# Reading an antibody interface on a YqzH-like protein, one mutant at a time

The target was a YqzH-like protein from Bacillus, a short, largely helical chain that may be one domain of a larger protein. The binder was an antibody Fv, with a heavy chain (HC) and a light chain (LC). Structures and changes in binding alike were computed by a prediction model; nothing was measured at the bench, so whether any of these designs really binds is unknown.

Target sequence: MEKPLIAKMIRNSLYQYQHTIDSIPLTKADYDYLSERILHLYHNGKGELHEIVEDVVYEYLTQNEE

Starting binder, HC then LC: VH: QVQLVQSGAEVKKPGSSVKVSCKASGGTSSLRAISWVRQAPGQGLEWMGWINIRVRLVNYAQKFQGRVIITADESSNTAYMELNSLKSEDTAVYYCAKIVYSRDSEDSIDYYTYLSIWGQGTMVTVSS VL: DIVLTQTPLSLPVSLGDQASISCRSSQSLLYKRERNRFHWYLQKPGQSPKLLIYKVSDRASGVPDRFSGSGSGTDFTLKISRVEAEDLGVYFCSQTDHYIRTTFGAGTKLELK

Modelled complex:
């Protein structure tokens, strides 16, 4: 599973929330965190990759700090 | 014990704009996602939109697109809702509410979001 | 767009009565196998709305066990086993979809006969 593909899926998921978004202000650290969480869930059989990406983006947008 | 404190009541003329603030205080959580909901006198709740403060991603209810601007200042833990071209029908109490989630386990992606903590409301009166 | 229809819109009761409020969604709120993104709020007179029940049936902190929620898919019910004076107010059902867009029912006013 290549990280550039996952990053594209993350961006596509974020565009579903707002169609007019011009750029997504996620840092490299944000993408690395999200990719690691997506891969962890995928390797543990928690669903199809597309579903996991949608759910991890949902989590990211709604989660309070930890 | 997070609390949402909103700016005070406002009286506005038709055609003007209003900007309501919503500041999170208490607790250690930073404000991440905020919804705005209004309630006209004697009426139900009407969702206006939400913002994620970190990525500055906003989503507006279709009824308010073009008239509402939702913004935030992450450093001050404050969200704002600006409503332009005010009409008498915009007379309402405006609420901010913290979007929170719950999950069933650490390895679960089963999240549910809801509006757990609401501000005290800001009365906006639009009169000619 | 998802529409939530509450019945009744007004529910007059005597203290001690059982009360039941229905909410019907125009689309299934079932997400994946078992998850319904459906919640109840109570607005007491002169107050902001407060979360009452989340995830269909989970009571928010401080909500007494005389409140129970049930349902799945399109049909949801809130029950109050014995109405007390502090329960009077307007009850709103609500859903928040996968893109965090929120819908409310029109409200049910629980009031004394």
């Amino acid at each position: 599973m290549e990280k550039p593909l996952i990053a594209k899926m993350i961006r596509n998921s974020l565009y579903q929330y707002q169609h007019t978004i011009d750029s997504i202000p996620l840092t490299k650290a944000d993408y690395d965190y999200l990719s690691e969480r997506i891969l962890h869930l995928y390797h543990n059989g928690k669903g199809e990759l597309h579903e996991i990406v949608e759910d991890v983006v949902y989590e990211y947008l709604t989660q309070n700090e930890e | 014990q997070v609390q949402l404190v909103q700016s005070g009541a406002e009286v506005k003329k038709p055609g003007s704009s209003v900007k309501v603030s919503c500041k999170a205080s208490g607790g250690t959580s930073s404000l991440r996602a905020i919804s705005w909901v209004r309630q006209a006198p004697g009426q139900g709740l009407e969702w206006m939109g939400w913002i994620n403060i970190r990525v500055r991603l906003v989503n507006y209810a279709q009824k308010f697109q073009g008239r509402v601007i939702i913004t935030a200042d992450e450093s001050s833990n404050t969200a704002y809702m600006e409503l332009n071209s005010l009409k008498s029908e915009d007379t309402a109490v405006y609420y901010c509410a913290k979007i929170v989630y719950s999950r069933d386990s650490e390895d679960s992606i089963d999240y549910y979001t809801y509006l757990s903590i609401w501000g005290q409301g800001t009365m906006v009166t639009v009169s000619s | 767009d998802i529409v939530l229809t509450q019945t009744p819109l007004s529910l007059p009761v005597s203290l001690g009565d059982q009360a039941s409020i229905s909410c019907r969604s125009s689309q299934s709120l079932l997400y994946k196998r078992e998850r319904n993104r459906f919640h109840w709020y109570l607005q007491k007179p002169g107050q902001s709305p407060k979360l009452l029940i989340y995830k269909v049936s989970d009571r928010a902190s401080g909500v007494p066990d005389r409140f129970s929620g049930s349902g799945s898919g399109t049909d949801f019910t809130l029950k109050i086993s014995r109405v007390e004076a502090e329960d009077l107010g307007v009850y709103f059902c609500s859903q928040t979809d996968h893109y965090i867009r929120t819908t409310f029912g029109a409200g049910t006013k629980l009031e004394l006969k």

Numbering runs sequentially along each chain as shown, not by an antibody scheme.

In the starting model, the site centered on two helical stretches of the target. One contributed Gln16 and Tyr17, with Gln18 in the loop just after. The other ran from Glu54 to Thr62 and led into a loose tail at Gln63 and Asn64. A third helix offered Asp30, Arg37, His40 and Leu41. The surface was therefore mixed: aromatic and greasy at Tyr17, Tyr58 and Leu61, acidic at Asp30, Asp55 and Glu59. HC covered most of it, with Trp50 resting on target Tyr17 and Leu61, while LC reached Tyr17, Asp55 and Tyr58.

## 1. HC residue 30

The first mutant carried asparagine in place of Ser30 (HC), in CDR-H1. With this replacement, the binder was predicted to bind the target just as strongly, and the current lead stayed as it was. Ser30 had only grazed target Asn64 and Glu65, and Asn30 held no lasting contact. Swapping one small polar side chain for another at the rim probably changed little because little depended on it.

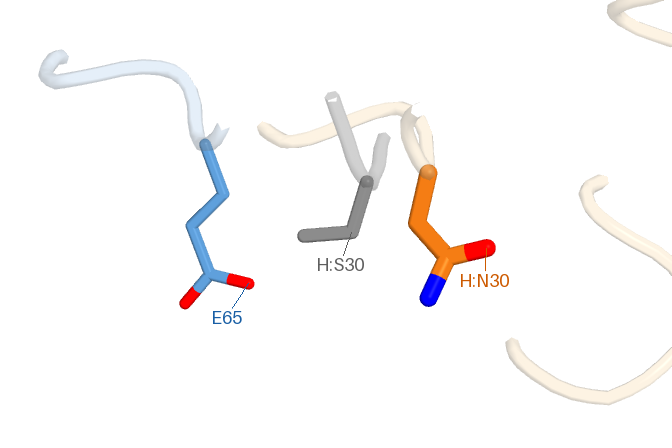
Close-up of asparagine in place of Ser30 (HC), with the old side chain in gray, the new one in orange and target Glu65 in blue. Throughout, dashed lines are the polar contacts of just the one model drawn; a bond that most other predictions lack is treated as absent in the text.

## 2. HC residue 103

Here asparagine stood in place of Arg103 (HC), in CDR-H3. The predicted effect on target engagement was comparable to the current lead, which was retained. Arg103 had formed a salt bridge with target Glu59 but also sat near target Arg37, a like charge. Asn103 only brushed Glu59. Losing the attraction and the repulsion together may have roughly evened out.

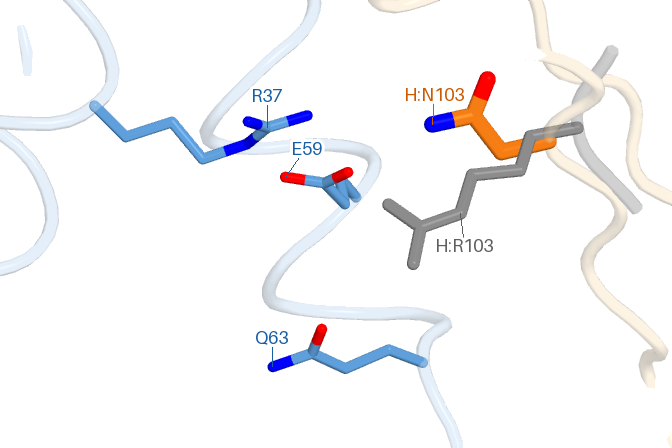
Close-up of asparagine in place of Arg103 (HC), with target Arg37, Glu59 and Gln63.

## 3. HC residues 55, 57 and 111

This mutant combined three HC replacements: proline in place of Val55 and tyrosine in place of Leu57, both in CDR-H2, and phenylalanine in place of Tyr111 in CDR-H3. The predicted consequence for complex formation was a loss, and the mutant was set aside. In the current lead, Val55 lightly approached target Pro25, Leu26, Tyr60 and Leu61; Leu57 lay against Tyr17 and Gln18; and Tyr111 covered Tyr58 and Glu59 while hydrogen bonding to Glu59. The model could not place any of the three new side chains reliably, so the contacts cannot explain the result or say which replacement was responsible.

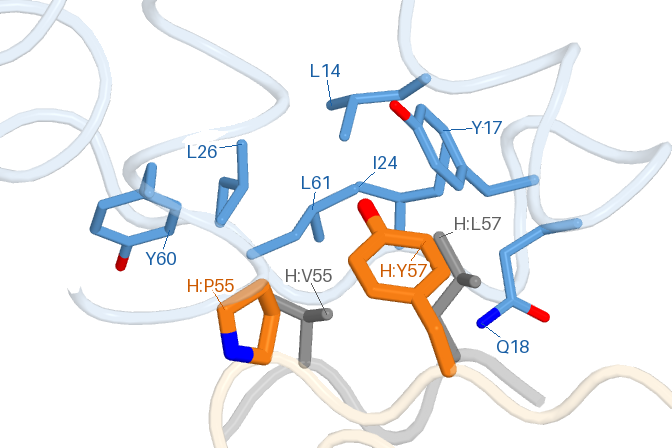
Close-up of tyrosine in place of Leu57 and proline in place of Val55 (HC), with target Leu14, Tyr17, Gln18, Ile24, Leu26, Tyr60 and Leu61.

## 4. HC residues 32 and 101

Two HC replacements came together: asparagine in place of Arg32 in CDR-H1, and aspartate in place of Tyr101 in CDR-H3. Modeling suggested that the binder retained its affinity for the target, and the current lead did not change. Arg32 had hydrogen bonded to the backbone of target Gln63 and leaned on that residue; Asn32 kept the hydrogen bond and leaned on Asn64 instead. Tyr101 had touched Thr62 and Gln63, and Asp101 kept only Thr62. The surviving polar contact may have helped preserve binding, though the pair cannot be separated.

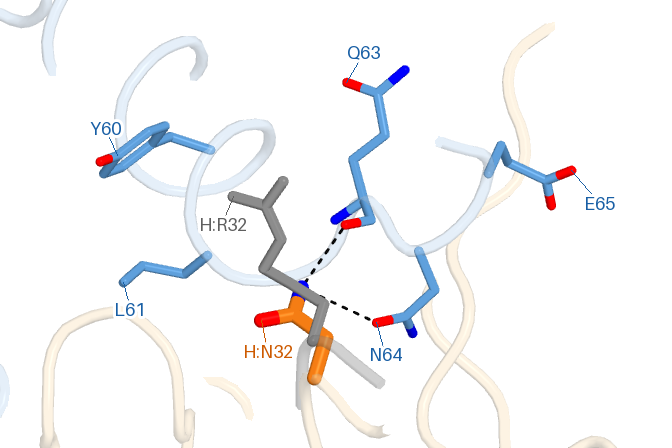
Close-up of asparagine in place of Arg32 (HC), with target Tyr60, Leu61, Gln63, Asn64 and Glu65.

## 5. HC residue 111

This mutant had glutamine in place of Tyr111 (HC), in CDR-H3. Set against the current lead, it was predicted to be a stronger binder of the target, and it became the new lead. Tyr111 had rested on target Tyr58 and Glu59, with a hydrogen bond to Glu59. Gln111 still covered Tyr58, but moved its hydrogen bond to the backbone of Asp55 and also touched that residue. Arg32 (HC) gained contact with Thr62. As the only replacement, glutamine earned the predicted gain; its flexible, polar side chain probably suited this spot better than a bulky ring.

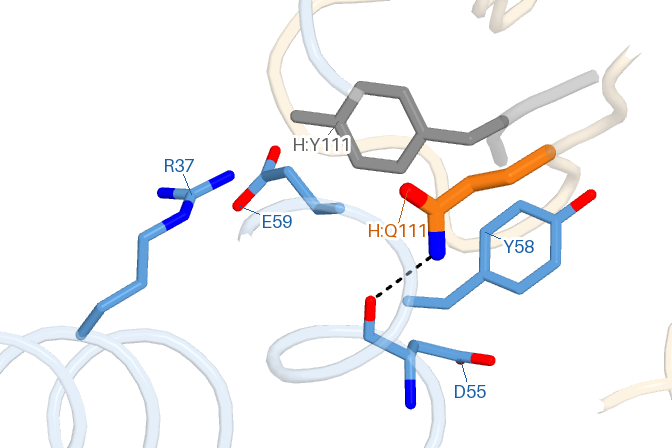
Close-up of glutamine in place of Tyr111 (HC), with target Arg37, Asp55, Tyr58 and Glu59.

## 6. HC residue 58 and LC residue 99

The next mutant paired threonine in place of Val58 (HC), in CDR-H2, with leucine in place of Tyr99 (LC), in CDR-L3. With both replacements, the binder was predicted to bind the target more strongly, and the pair was carried forward. Val58 had only skimmed target Tyr17 and Gln18, whereas Thr58 hydrogen bonded to Gln18 through both its backbone and its side chain. Leu99 kept Tyr99's contacts with Gln16 and Tyr17 but gave up a hydrogen bond to Glu54. Threonine's added polarity is a plausible source of the gain, but the two were never tested apart.

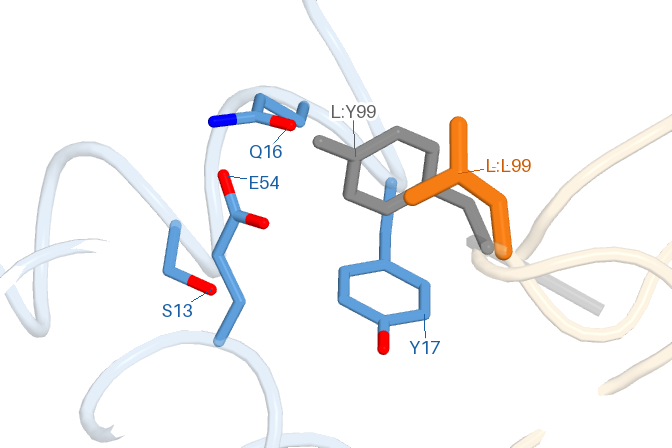
Close-up of leucine in place of Tyr99 (LC), with target Ser13, Gln16, Tyr17 and Glu54.

## 7. HC residues 55 and 57, and LC residue 31

Three replacements were made: leucine in place of Val55 and isoleucine in place of Leu57, both in CDR-H2 of HC, and proline in place of Tyr31 in CDR-L1 of LC. Predicted target engagement improved relative to the current lead, and this mutant took its place. Val55 had touched target Pro25; the longer Leu55 reached Leu26 as well. Leu57 had rested on Leu14 and Tyr17, while Ile57 rested on Leu14 and Pro25. Neither Tyr31 nor Pro31 held a lasting contact. Fuller greasy coverage around Pro25 may account for the gain, though credit cannot be divided among the three.

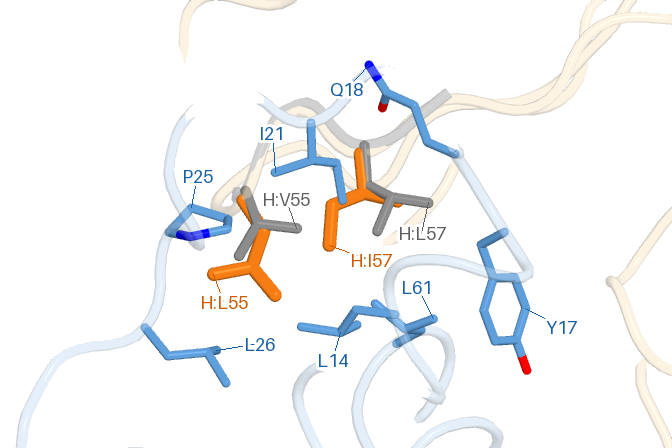
Close-up of isoleucine in place of Leu57 and leucine in place of Val55 (HC), with target Leu14, Tyr17, Gln18, Ile21, Pro25, Leu26 and Leu61.

## 8. HC residues 50 and 55, and LC residue 97

This mutant brought tyrosine in place of Trp50 and methionine in place of Leu55, both in CDR-H2 of HC, with isoleucine in place of Asp97 in CDR-L3 of LC. The predicted consequence for complex formation was a large loss, so the current lead stood. Trp50 had spanned target Tyr17 and Leu61; Tyr50 kept only Tyr17. Met55 exchanged Pro25 for Tyr60 and Leu61 while holding Leu26. LC residue 97 stayed at the margin of Tyr58 either way. Arg32 (HC) also lost its hydrogen bond to the backbone of Tyr60 and its contacts with Thr62 and Gln63, while Ile109 (HC) gained Leu41. The smaller ring at position 50 may have contributed, but the replacements were not separated.

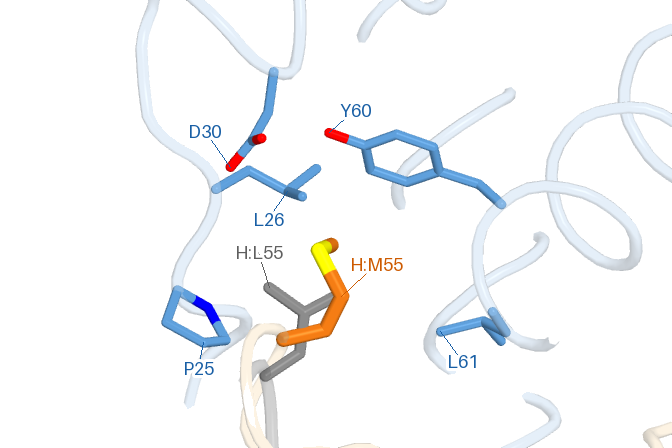
Close-up of methionine in place of Leu55 (HC), with target Pro25, Leu26, Asp30, Tyr60 and Leu61.

## 9. HC residue 100

Threonine was placed in place of Val100 (HC), in CDR-H3. Modeling suggested that the binder retained its affinity for the target, and the lead was unchanged. Val100 had merely skirted target Asn64, and Thr100 had no durable contact. Arg37 (LC) picked up a hydrogen bond to Tyr58, without a predicted benefit. The position probably lies too far out for this modest change in polarity to matter.

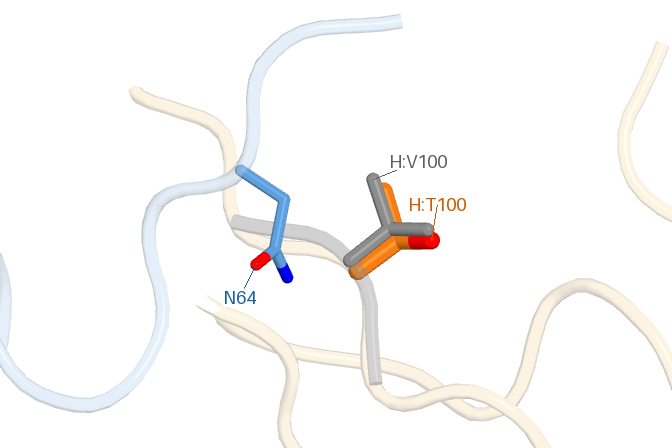
Close-up of threonine in place of Val100 (HC), with target Asn64.

## 10. HC residue 52

This mutant carried aspartate in place of Asn52 (HC), in CDR-H2. Set against the current lead, it was predicted to be a weaker binder of the target, and it was not kept. Asn52 had hydrogen bonded to the backbone of target Leu61 and rested on that residue; Asp52 kept only the resting contact. Arg32 (HC) lost its touch on Thr62 and its hydrogen bond to the backbone of Gln63, and Thr58 (HC) lost its side-chain hydrogen bond to Gln18. Since this was a single replacement, the predicted loss belongs to it, probably because a negative charge could not stand in for the neutral amide.

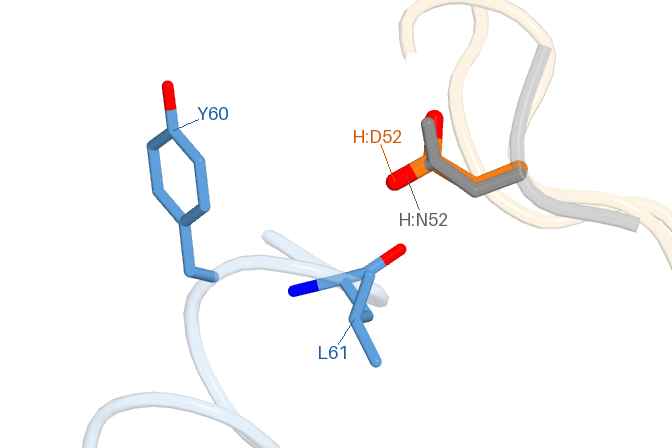
Close-up of aspartate in place of Asn52 (HC), with target Tyr60 and Leu61.

## 11. HC residues 32 and 55

Two HC replacements were combined: lysine in place of Arg32, in CDR-H1, and glycine in place of Leu55, in CDR-H2. With both, the binder was predicted to bind the target far less strongly, and the current lead was kept. By this stage Arg32 hydrogen bonded to the backbones of target Tyr60 and Gln63, lay along Leu61, Thr62 and Gln63, and formed a salt bridge with Glu65. Lys32 only grazed Leu61, Gln63 and Glu65. Gly55, with no side chain, just met Pro25. Lysine kept the positive charge, so charge alone evidently did not preserve arginine's contacts; how much of the loss came from glycine is unknown.

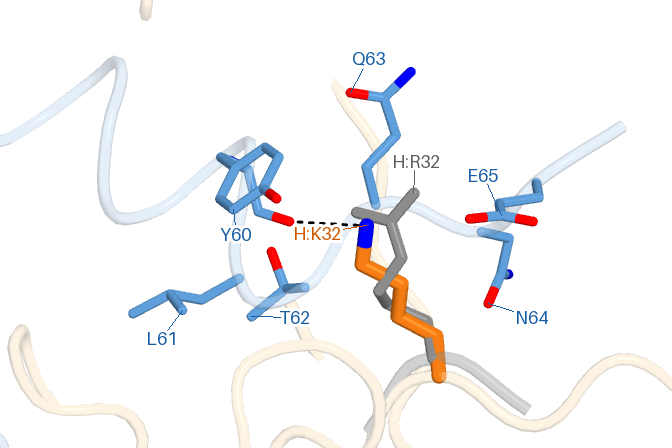
Close-up of lysine in place of Arg32 (HC), with target Tyr60, Leu61, Thr62, Gln63, Asn64 and Glu65.

## 12. HC residue 56

Glycine was placed in place of Arg56 (HC), in CDR-H2. Predicted target engagement was comparable to the current lead, which stayed in place. Arg56 and Gly56 alike came only marginally near target Gln18. The large charged side chain was probably doing little at the interface.

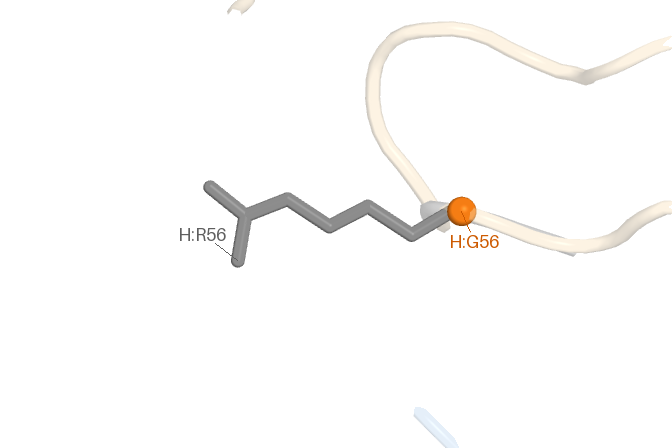
Close-up of glycine in place of Arg56 (HC), with no target residue close enough to be drawn.

## 13. HC residues 30 and 56, and LC residue 33

This mutant joined asparagine in place of Ser30 (CDR-H1) and glycine in place of Arg56 (CDR-H2), both in HC, to lysine in place of Arg33 (CDR-L1) in LC. For complex formation, the predicted consequence was no real difference, and the lead was unchanged. The two HC positions remained peripheral. Arg33 had hydrogen bonded to the backbone of target Lys46, rested on Glu51 and formed a salt bridge with Asp55; Lys33 kept only the salt bridge. Retaining the positive charge opposite Asp55 may have been enough.

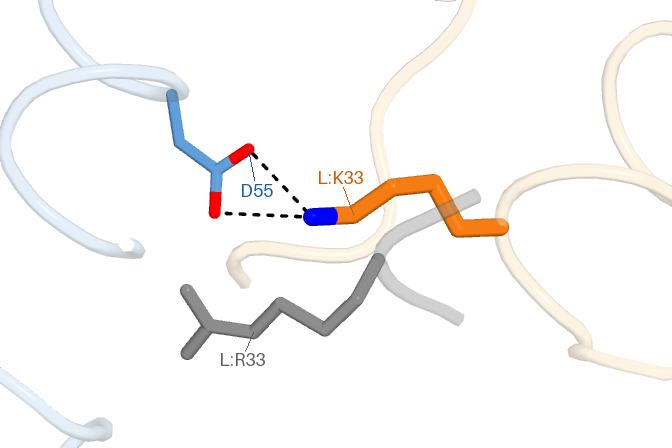
Close-up of lysine in place of Arg33 (LC), the old binder laid onto the new pose, with target Asp55.

## 14. HC residues 57 and 111

Leucine in place of Ile57 (CDR-H2) was combined with serine in place of Gln111 (CDR-H3), both in HC. Modeling suggested that the binder retained its affinity for the target, and the current lead remained. Ile57 had covered target Leu14 and Pro25; Leu57 covered Leu14, Tyr17 and Gln18. Ser111 still touched Tyr58 and hydrogen bonded to Asp55 through both backbone and side chain. Several neighboring contacts disappeared, including the salt bridge from Arg33 (LC) to Asp55. Each new side chain preserved the general character of the old one, greasy at 57 and polar at 111, which may explain the even result.

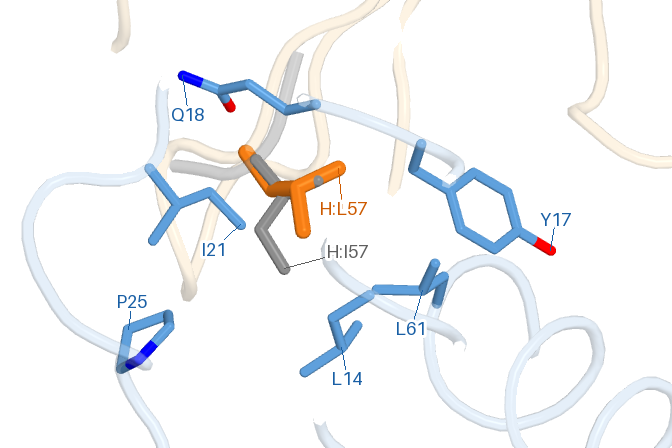
Close-up of leucine in place of Ile57 (HC), with target Leu14, Tyr17, Gln18, Ile21, Pro25 and Leu61.

## 15. HC residue 102

Here glycine stood in place of Ser102 (HC), in CDR-H3. Set against the current lead, the mutant was predicted to be an equivalent binder of the target, and the lead was retained. Neither residue maintained contact with the target, so removing this small side chain probably cost nothing at the interface.

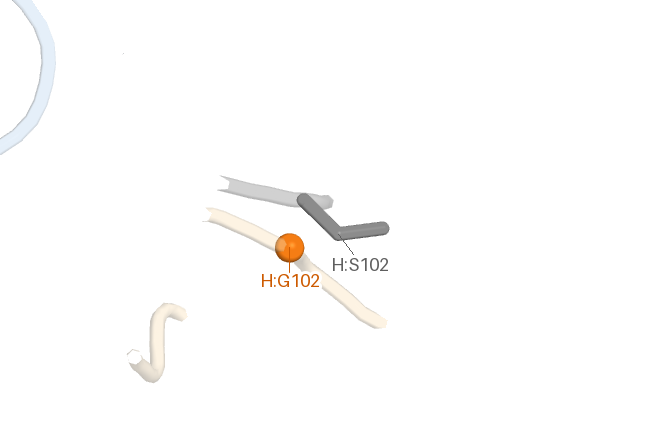
Close-up of glycine in place of Ser102 (HC), with no target residue close enough to be drawn.

## 16. HC residue 30 again

Asparagine in place of Ser30 (HC) was tried once more, now alone on the current lead. The binder was predicted to bind the target just as strongly, and the lead did not change. Ser30 had only a glancing contact with target Glu65, which Asn30 did not hold. Arg32 (HC) lost its hydrogen bond to the backbone of Tyr60, yet without a predicted penalty. As before, one small polar group probably substituted adequately for another.

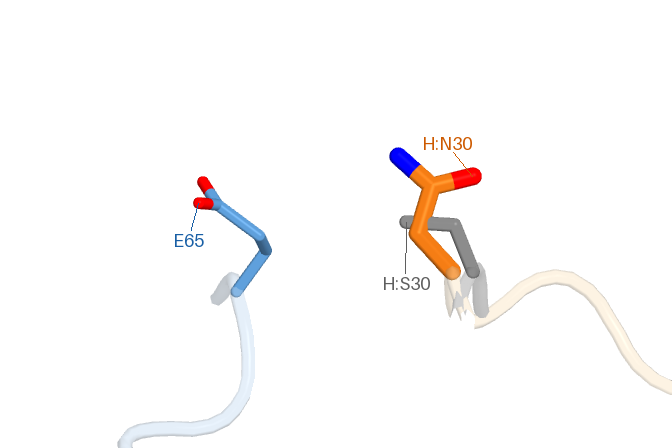
Close-up of asparagine in place of Ser30 (HC) in the later lead, with target Glu65.

## 17. HC residues 50 and 113, and LC residue 35

This mutant combined tyrosine in place of Trp50 (CDR-H2) and valine in place of Thr113 (CDR-H3) in HC with histidine in place of Arg35 (CDR-L1) in LC. Target engagement was predicted to be reduced relative to the current lead, which was kept. Tyr50 lost target Tyr17 and only just met Leu61. Val113 still rested on Tyr58 and Thr62 but lost the hydrogen bond to Tyr58. Arg35 had hydrogen bonded to the backbone of Glu51, covered Glu54 and Asp55, and formed a salt bridge with Asp55; His35 kept none of this. Some contacts appeared elsewhere, including Ile100 (LC) on Leu61. Lost polar and aromatic contacts probably outweighed them, but no single replacement can be blamed.

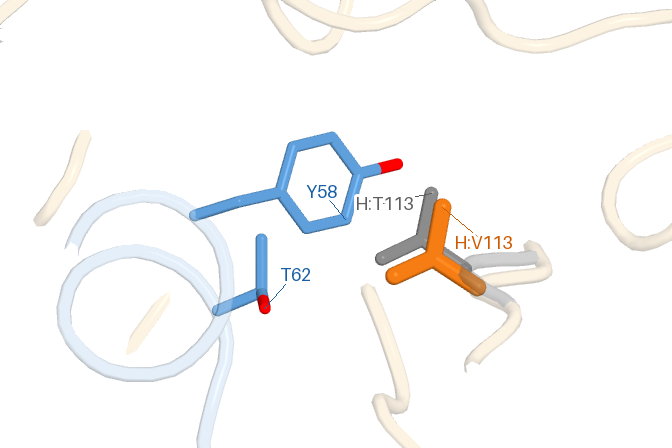
Close-up of valine in place of Thr113 (HC), with target Tyr58 and Thr62.

## 18. HC residues 107 and 113, and LC residue 35

The last mutant had glutamine in place of Asp107 and phenylalanine in place of Thr113, both in CDR-H3 of HC, with valine in place of Arg35 in CDR-L1 of LC. The predicted consequence for complex formation was a large loss, and the current lead stood. Asp107 had formed a salt bridge with target Arg37, hydrogen bonded to His40 and touched Lys46; Gln107 kept only Lys46. Phe113 stayed on Tyr58 but lost its hydrogen bond and Thr62. Val35 lost every contact Arg35 had made. Removing charged groups from both chains probably hurt, although their shares cannot be separated.

## The final design

The overall best was the mutant from the seventh round. It carried Leu55, Ile57, Thr58 and Gln111 in HC, and Pro31 and Leu99 in LC. It was predicted to bind far more strongly than the starting binder, with moderate confidence in the modeled interface.

Final binder, HC then LC: VH: QVQLVQSGAEVKKPGSSVKVSCKASGGTSSLRAISWVRQAPGQGLEWMGWINIRLRITNYAQKFQGRVIITADESSNTAYMELNSLKSEDTAVYYCAKIVYSRDSEDSIDQYTYLSIWGQGTMVTVSS VL: DIVLTQTPLSLPVSLGDQASISCRSSQSLLPKRERNRFHWYLQKPGQSPKLLIYKVSDRASGVPDRFSGSGSGTDFTLKISRVEAEDLGVYFCSQTDHLIRTTFGAGTKLELK

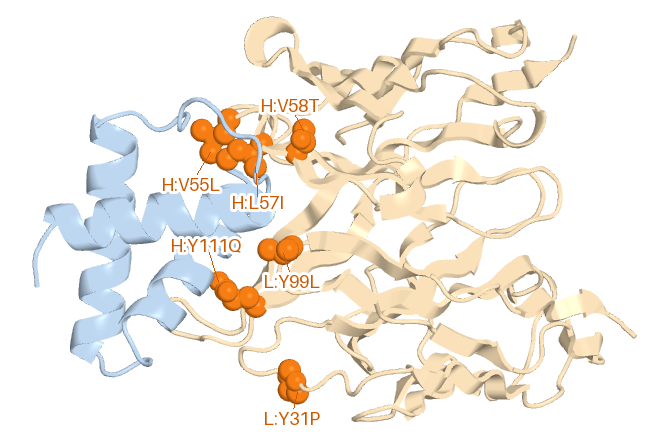
The whole final complex, with the target in pale blue, the binder in pale orange and the side chains that differ from the start as orange spheres.

## What this target wants from a binder

The predictions favored a greasy patch in CDR-H2 ringed by well-placed polar and charged groups. At HC 55 and 57, leucine and isoleucine suited the surface around target Leu14, Pro25 and Leu26, and leucine at 57 also held up in combination. Proline, methionine or glycine at 55, and tyrosine at 57, appeared only in weaker combinations, so suspicion is fair but proof is lacking. Trp50 (HC) is best kept: both mutants with tyrosine there were predicted to be weaker, though each carried other changes.

Two single replacements gave the clearest lessons. Asn52 (HC) should stay neutral and able to hydrogen bond to the backbone of Leu61, since aspartate alone weakened predicted binding. HC 111 favored glutamine over tyrosine; serine was tolerated there alongside leucine at 57. Thr58 (HC), with its hydrogen bonds to Gln18, came in with Leu99 (LC), so their merits remain shared.

Charge matters where it meets its opposite. Arg35 (LC), facing Asp55, and Asp107 (HC), facing Arg37, look worth preserving, as the mutants lacking them fared worse, again in combination. At LC 33, lysine served as well as arginine. Yet a salt bridge is not automatically valuable: Arg103 (HC) could be replaced in the starting binder without a predicted cost. Arg32 (HC) depends on context, since asparagine was tolerated early on, while lysine accompanied a large loss once arginine had built more contacts.

HC positions 30, 56, 100 and 102 offered little leverage with the replacements tried. Effort is better spent on the CDR-H2 patch, the polar contacts to Asp55 and the backbone of Leu61, and the charged pairs, while avoiding lost aromatic cover at HC 50 and a negative charge at HC 52.